# Side-chain edits in a nanobody against the Neck protein

The target was the Neck protein, or possibly one domain of it: MEIDVKMDDSLVRELEKELEWMSTQTVEVGYFQDQTHQESGLPLPTLAMYMNNGVKAKEGGWRIVPRPFMDMSFYFIGDEIPKYNAIMQDSLMFGGRKQIELGLKMVGDMAVDTIPEAIETQDFAPLKPATIRAKNSDVILVETSELMNSPQARITTEGGK

The starting nanobody (both chains numbered sequentially, with no antibody scheme): QVQLQESGGGLVQPGGSLRLSCAASGSVSSINFMGWYRQPPGKQREWVATISRYGRINYADSVKGRFAISRDNAKNTVYLQMNDLKPEDTAVYYCNAFTRYGRSWGQGTQVTVSS

The predicted pose of the binder on its target:
């Protein structure tokens, strides 16, 4: 028995095009090479790496004690995947390329927010007292504040378009 | 589970300004984003602006440079400052909040830009 069902498939083809376009999008989260730490002149990714991983002193111990806030942010992102999926599903149901673009921006913003969350909620080692006294008493706050407030999400298209 | 109440709409001449407010109540700790949509006469509801918990802001291209979203976390309130208003900005403006369970919507406030 054959059942002939006629449907307007223009909406299905449009959805397929939007899903294909969405599959070419990448949300990158963190610090980018064109961002520069004001006081030191270092690229922010370099400073973030130093603060996350630490830097060992020549005589032993740590010149910069590890503060693995980026590693923790990655784990927080993993826990947020269901929320990201809900945002993208809602964007698809609302419909249109602009809503899907907004959905990606919202996912990026949530992922970026895991970085200040990791800094604020994790018990990381403080800077050495000598470093604090050798600079303005706000040195820790300045470096922490710039790392808290400067992360970005950037949405890139595979193949640049 | 989240309730939203808009205010501040009205009639204004082209080039004028209005400030919309949206107060959130209920399960406000579950809100990841607050924002504004609008529905022009005879058209579908369209996005205007969003703001995240940590203050990250996005705007629709049609309102960039003219509209400013902000929030007061102590009051759980977001604001939309609308400057240089144009007749095409005429719409019902809806506050929204995005939570784990999807979007919550206010009832809307009318903004009319007419000479």
């Amino acid at each position: 028995m054959e059942i002939d069902v006629k449907m307007d498939d223009s909406l299905v083809r449009e959805l397929e095009k939007e899903l294909e376009w969405m599959s070419t999008q990448t949300v990158e989260v963190g610090y980018f090479q064109d961002q520069t730490h004001q006081e030191s002149g270092l690229p922010l990714p370099t400073l973030a790496m130093y603060m996350n991983n630490g830097v060992k002193a020549k005589e032993g111990g740590w010149r910069i004690v590890p503060r693995p806030f980026m590693d923790m942010s990655f784990y927080f992102i993993g826990d947020e995947i269901p929320k990201y999926n809900a945002i993208m599903q809602d964007s698809l149901m609302f419909g249109g390329r602009k809503q899907i673009e907004l959905g990606l921006k919202m996912v990026g913003d949530m992922a970026v927010d895991t970085i200040p969350e990791a800094i604020e909620t994790q018990d990381f080692a403080p800077l050495k007292p000598a470093t604090i006294r050798a600079k303005n008493s706000d040195v820790i706050l300045v470096e922490t504040s710039e790392l808290m407030n400067s992360p970005q999400a950037r949405i890139t298209t595979e193949g640049g378009k | 589970q989240v309730q939203l109440q808009e205010s501040g709409g009205g009639l204004v001449q082209p080039g004028g300004s209005l400030r919309l407010s949206c107060a959130a109540s209920g399960s406000v700790s579950s809100i990841n984003f607050m924002g504004w949509y609008r529905q022009p006469p005879g058209k579908q509801r369209e996005w205007v602006a969003t703001i995240s918990r940590y203050g990250r802001i996005n705007y629709a291209d049609s309102v960039k440079g003219r509209f400013a979203i902000s929030r007061d976390n102590a009051k759980n309130t977001v604001y939309l400052q609308m400057n240089d208003l144009k007749p095409e900005d005429t719409a019902v403006y809806y506050c929204n909040a995005f939570t784990r369970y999807g979007r919550s919507w206010g009832q809307g406030t009318q903004v009319t830009v007419s000479s």

Every structure and every effect on binding described here was predicted by computation, and none was measured.

## CDR2 and the surface around target D113

The first mutant carried S52K in the binder's CDR2 and was predicted to impair binding severely. In the starting design, which served as the parent, S52 formed a hydrogen bond with target D113. The mutant could not be placed on the target with confidence, so its contacts were unknown. Lysine complements aspartate in charge, but its long, flexible chain may have been a poor substitute for a hydroxyl held close to the backbone.

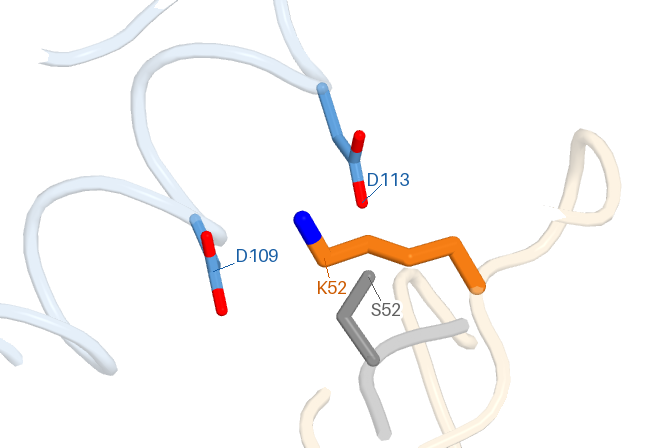
The S52K edit beside target D109 and D113, with the old side chain in gray, the new one in orange and the target's residues in blue. These views use one predicted model apiece and draw its polar contacts as dashes; some don't hold up in repeat predictions, and the text doesn't count them.

R56H, in the same loop, also underperformed the parent in silico. Binder R56 had lain against target D109 and V112, formed a salt bridge with D113 and donated a hydrogen bond to the backbone of P151. No reliable binding mode emerged for the mutant. Histidine is shorter than arginine and mostly uncharged at neutral pH, so it probably could not bridge the target's helix and the P151 loop in the same way.

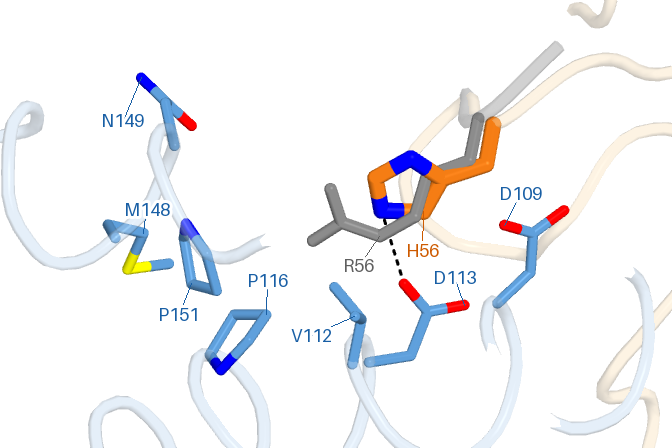
The R56H edit, with target residues including D109, V112, D113 and P151.

For Y54V, the predicted effect was strongly negative. The binder's tyrosine had rested on target D113 and P116 and made a hydrogen bond to E120, whereas the position of the valine mutant on the target was uncertain. Valine has neither a broad ring to cover a proline nor a polar group to offer a glutamate, and either lack could have contributed.

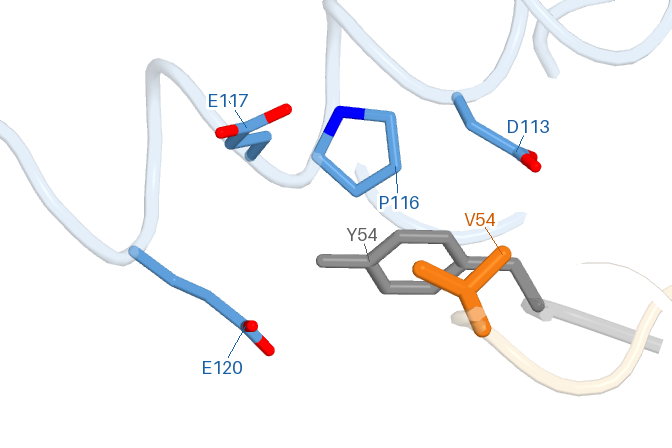
The Y54V edit near target D113, P116, E117 and E120.

R56Y underperformed the parent by a wide margin in silico. Again the model gave no dependable complex to compare with the arginine's contacts. Tyrosine is large and can donate a hydrogen bond, but it cannot form a salt bridge with target D113. Together with the histidine result, this suggested that the site favored a long, flexible, positively charged side chain over a ring.

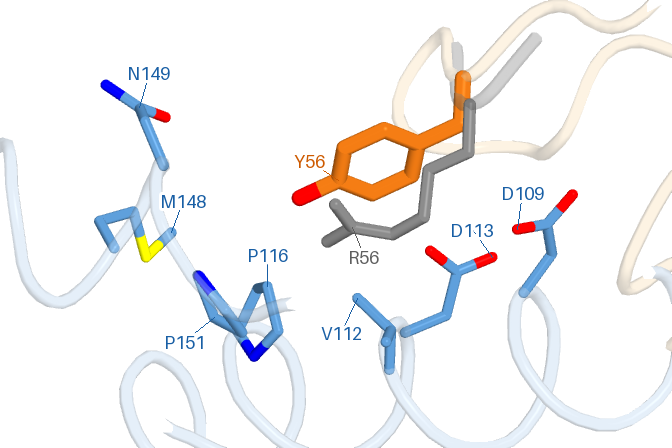
The R56Y edit, with target D109, V112, D113 and P151 among the residues drawn.

Y54G was predicted to impair binding, though less sharply than valine had. Glycine removed the side chain that had covered target P116 and reached E120, and the resulting complex was too uncertain to interpret. The milder penalty showed that the outcome did not simply follow the amount of side chain lost. Glycine may have suited the loop's backbone better than the branched valine did.

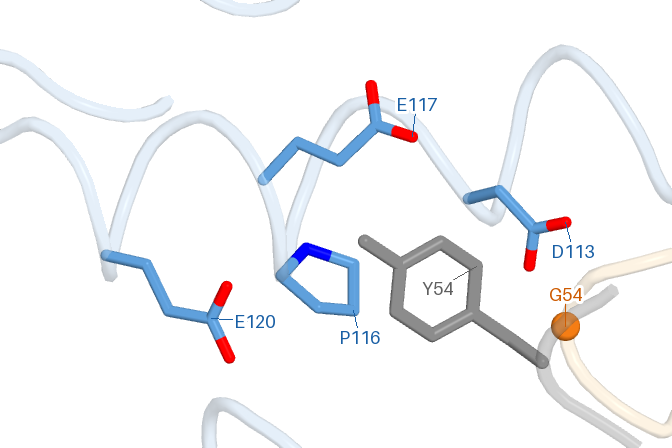
The Y54G edit alongside target D113, P116, E117 and E120.

Y54E had a large negative predicted effect. This mutant, too, lacked a trustworthy placement. The edit exchanged the binder's neutral ring for a carboxylate at a position facing target D113, E117 and E120, so charge repulsion plausibly added to the loss of packing on P116. None of the edits so far was retained, and the starting design remained the parent.

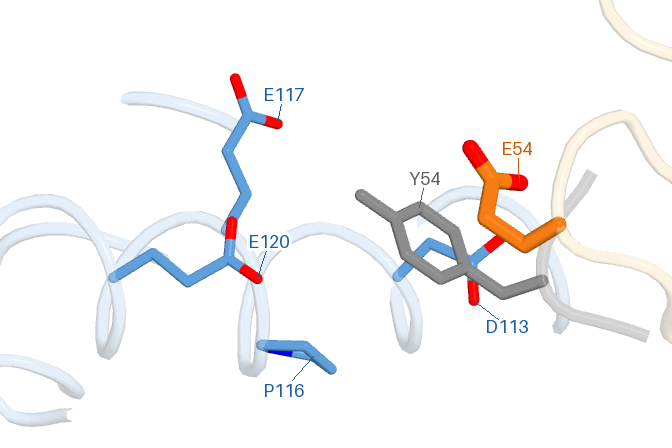
The Y54E edit and target residues D113, P116, E117 and E120.

## Positions along CDR2 and CDR3

G55M was predicted to improve binding, and this mutant became the parent. Binder position 55 lay in CDR2 between Y54 and R56, but neither glycine nor methionine made a persistent contact with the target. The contacts therefore did not explain the gain. Replacing glycine restricts a backbone, and one possibility was that this steadied the neighboring side chains.

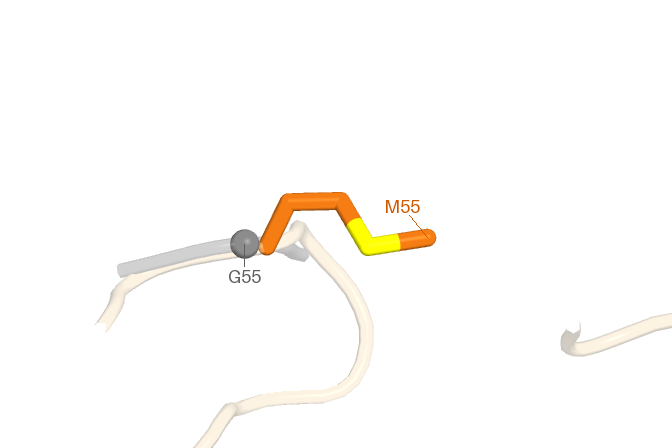
The G55M edit, with no target residue close enough to be drawn.

T99S, added to the G55M parent, outperformed it in silico and was also carried forward. This CDR3 residue had no consistent contact with the target before or after the edit, which removed only a methyl group. An indirect influence on the adjacent binder residue F98 was conceivable, but the cause remained unresolved.

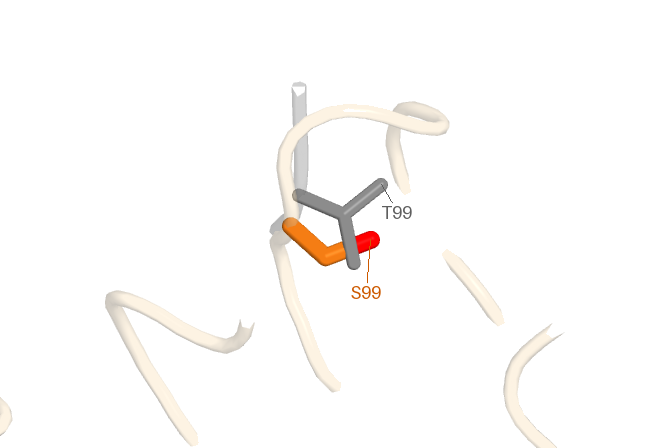
The T99S edit, which has no target residue near enough to show.

With S52G, predicted binding was greatly impaired, and the parent was kept. Glycine removed the hydroxyl through which the binder had bonded to target D113, and the model no longer settled on a clear arrangement of the two proteins. Since the smallest residue had fared as poorly as lysine, crowding alone could not account for the sensitivity of this position. The loss of a well-placed hydrogen bond was a likelier common factor.

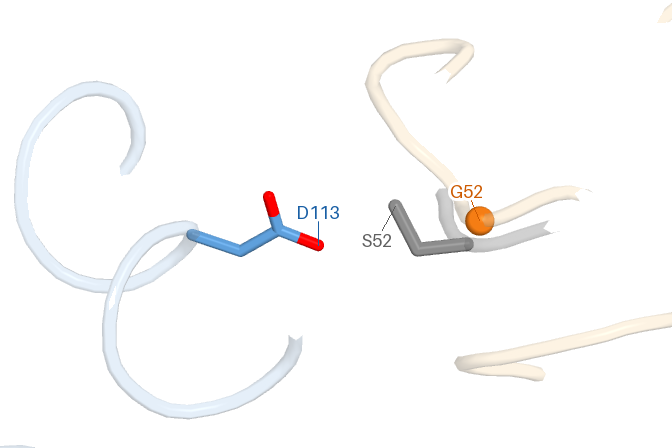
The S52G edit next to target D113.

## CDR3 and the surface around target I87

The predicted effect of R103F was positive, and the edit joined G55M and T99S in the parent. Binder R103 had lain against target D90 and formed a salt bridge with it. Phenylalanine gave up the salt bridge but stayed against D90 and also reached target M106. Elsewhere, binder F98 gained contact with target K83 and M110, the backbone of binder R53 gained a hydrogen bond to D113, and the framework residue Y37 lost contact with target F94. An exposed salt bridge often contributes little because water competes for both charges, so a ring against methionine, with the accompanying adjustments, may have been worth more.

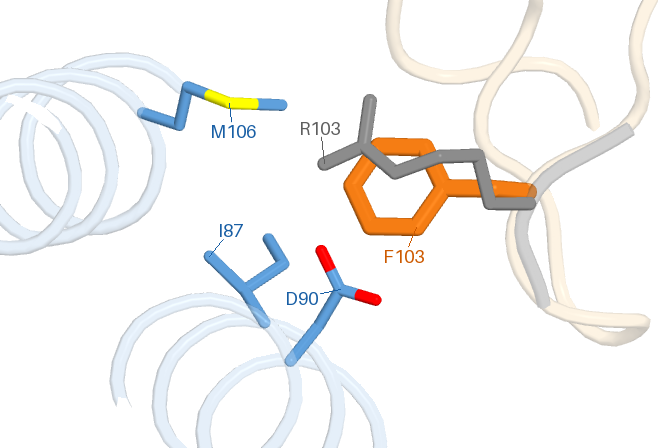
The R103F edit beside target I87, D90 and M106.

F103L fell far short of this new parent in silico. Where the binder's phenylalanine had packed against target D90 and M106, leucine only grazed D90 and no longer reached M106. Hydrophobic character alone thus appeared insufficient. The position probably needed the length and flat face of the ring to span this part of the target.

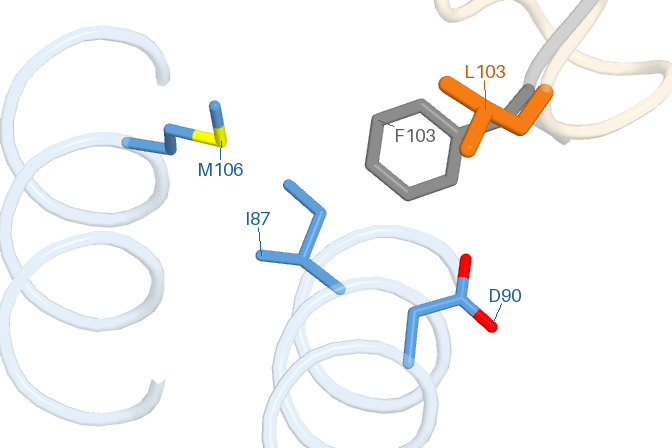
The F103L edit with target I87, D90 and M106.

F98N was likewise predicted to impair binding heavily. In the parent, this CDR3 phenylalanine sat among target K83, A86, I87 and M110, and without it no credible complex was obtained. Those residues offer a largely nonpolar surface, including the hydrocarbon stem of the lysine. A small, polar asparagine would be expected to cover it poorly and to find few partners for its amide.

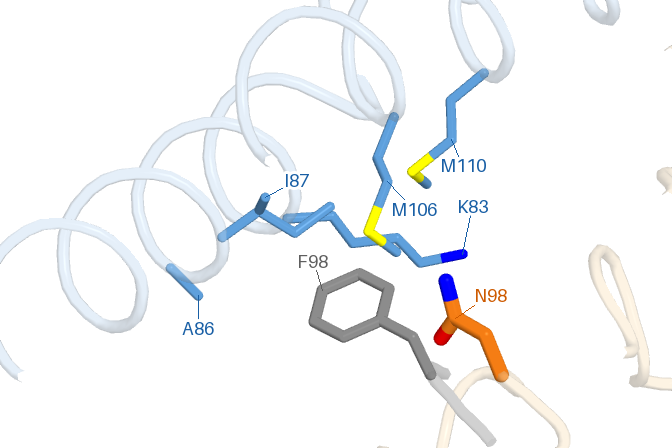
The F98N edit amid target K83, A86, I87, M106 and M110.

## The CDR loops along the target's helices

S52Q had a strongly negative predicted effect. Glutamine lay against target D109 and D113 but did not reproduce the serine's hydrogen bond. The rest of the interface shifted: binder F33 moved from target D109 to I87, and binder Y37 and W47 picked up target M106 and K105, respectively. Binder Y54 lost its hydrogen bond to target E120, and F98 lost contact with A86. The additional packing apparently did not compensate for what had been lost.

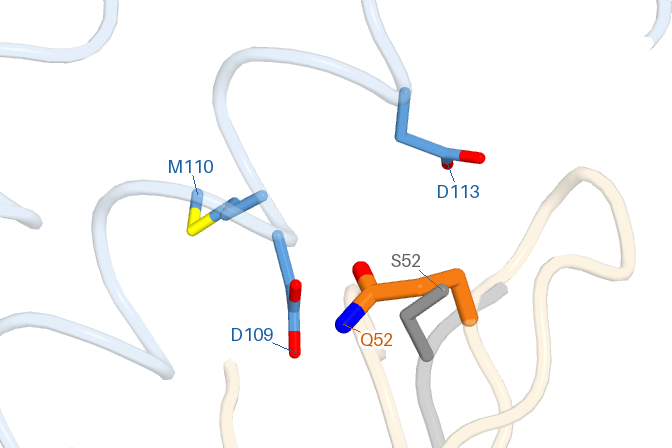
The S52Q edit near target D109, M110 and D113.

S52Y left predicted binding essentially unchanged and was not adopted. In place of the serine's bond to target D113, tyrosine packed against D109 and formed a hydrogen bond with it. Binder F33 again exchanged target D109 for I87, Y54 again lost its bond to E120, and F103 lost contact with M106. Because the E120 bond disappeared in both the glutamine and tyrosine mutants, its loss could not by itself explain the glutamine penalty. The series suggested that position 52 could accommodate bulk provided that a hydroxyl reached one of the target's aspartates.

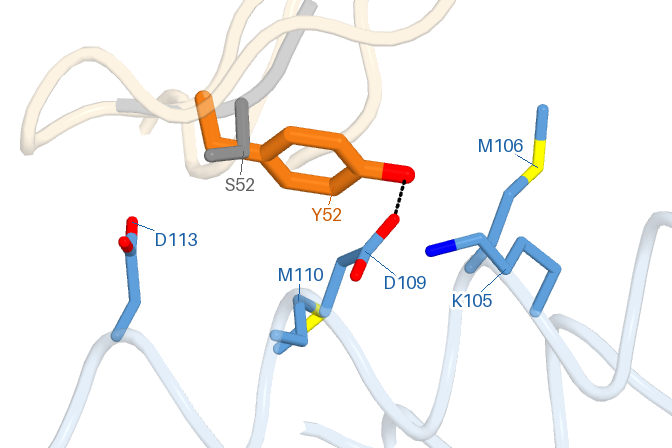
The S52Y edit, with target K105, M106, D109, M110 and D113.

Y54H markedly underperformed the parent in silico. In this parent, binder Y54 packed against target D113, P116, E117 and E120, bonded to E120, and made a backbone hydrogen bond to D113. Histidine preserved the bond to E120 and most of the packing. It no longer packed against E120, however, and the backbone bonds from binder positions 53 and 54 to D113 were both lost. The smaller ring may have seated the loop differently, so that an aromatic hydrogen-bond donor was not enough.

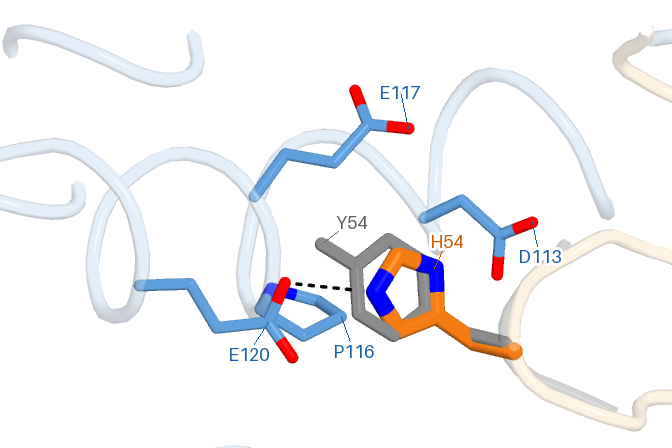
The Y54H edit facing target D113, P116, E117 and E120.

R100S had no appreciable predicted effect, and the parent stood. Arginine and serine at this CDR3 position each made only marginal contact with target K83. That so large a change in size and charge mattered so little suggested a position at the edge of the interface.

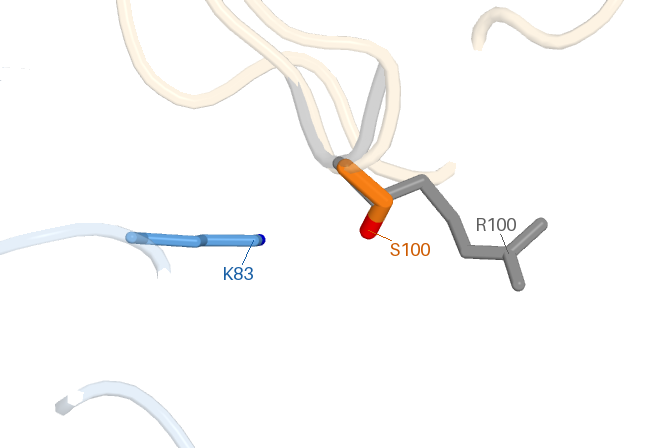
The R100S edit near target K83.

Y54R was predicted to impair binding. Arginine kept the tyrosine's packing on target D113 and P116 and formed salt bridges with E117 and E120. Binder R45, R56 and F103 also gained contact with target F94, D113 and I87, respectively. Against this, target D113 lost its hydrogen bonds with binder S52 and with the backbone at positions 53 and 54, while binder N32 lost its bond to target K83. Charge complementarity may have made the penalty milder than with histidine or glutamate, but it seemingly could not offset the disrupted bonding around D113.

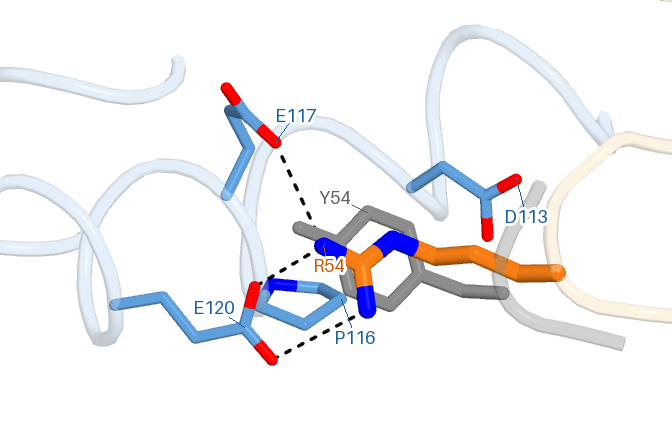
The Y54R edit beside target D113, P116, E117 and E120.

## The whole interface

The best design carried G55M, T99S and R103F. It far outperformed the starting nanobody in silico, although its interface was predicted with only moderate confidence.

Its sequence was: QVQLQESGGGLVQPGGSLRLSCAASGSVSSINFMGWYRQPPGKQREWVATISRYMRINYADSVKGRFAISRDNAKNTVYLQMNDLKPEDTAVYYCNAFSRYGFSWGQGTQVTVSS

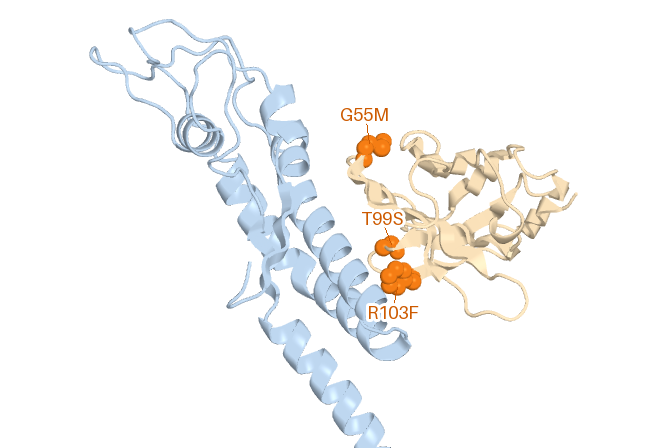
The whole final complex, with the target in pale blue, the binder in pale orange and the side chains that differ from the start as orange spheres.

## What this target wants from a binder

The predictions favored a CDR2 anchored on target D113. This called for arginine at binder position 56, reaching both D113 and the P151 backbone, and tyrosine at 54, covering P116 and bonding to E120. Position 52 needed a hydroxyl directed at a target aspartate, supplied by serine or about equally well by tyrosine.

On the more nonpolar surface around target I87, M106 and M110, the predictions favored phenylalanine at binder positions 98 and 103, even at the cost of a salt bridge to D90. Methionine at 55 and serine at 99 were preferred without an evident contact, and position 100 tolerated serine. Binder N32, F33, W47 and N58 also touched the target but were never varied.

The predictions argued against histidine or tyrosine at binder position 56, lysine, glycine or glutamine at 52, asparagine at 98, leucine at 103, and every replacement tried at 54. Near the target's acidic patch, added positive charge was no substitute in the models for well-placed hydrogen bonds to D113.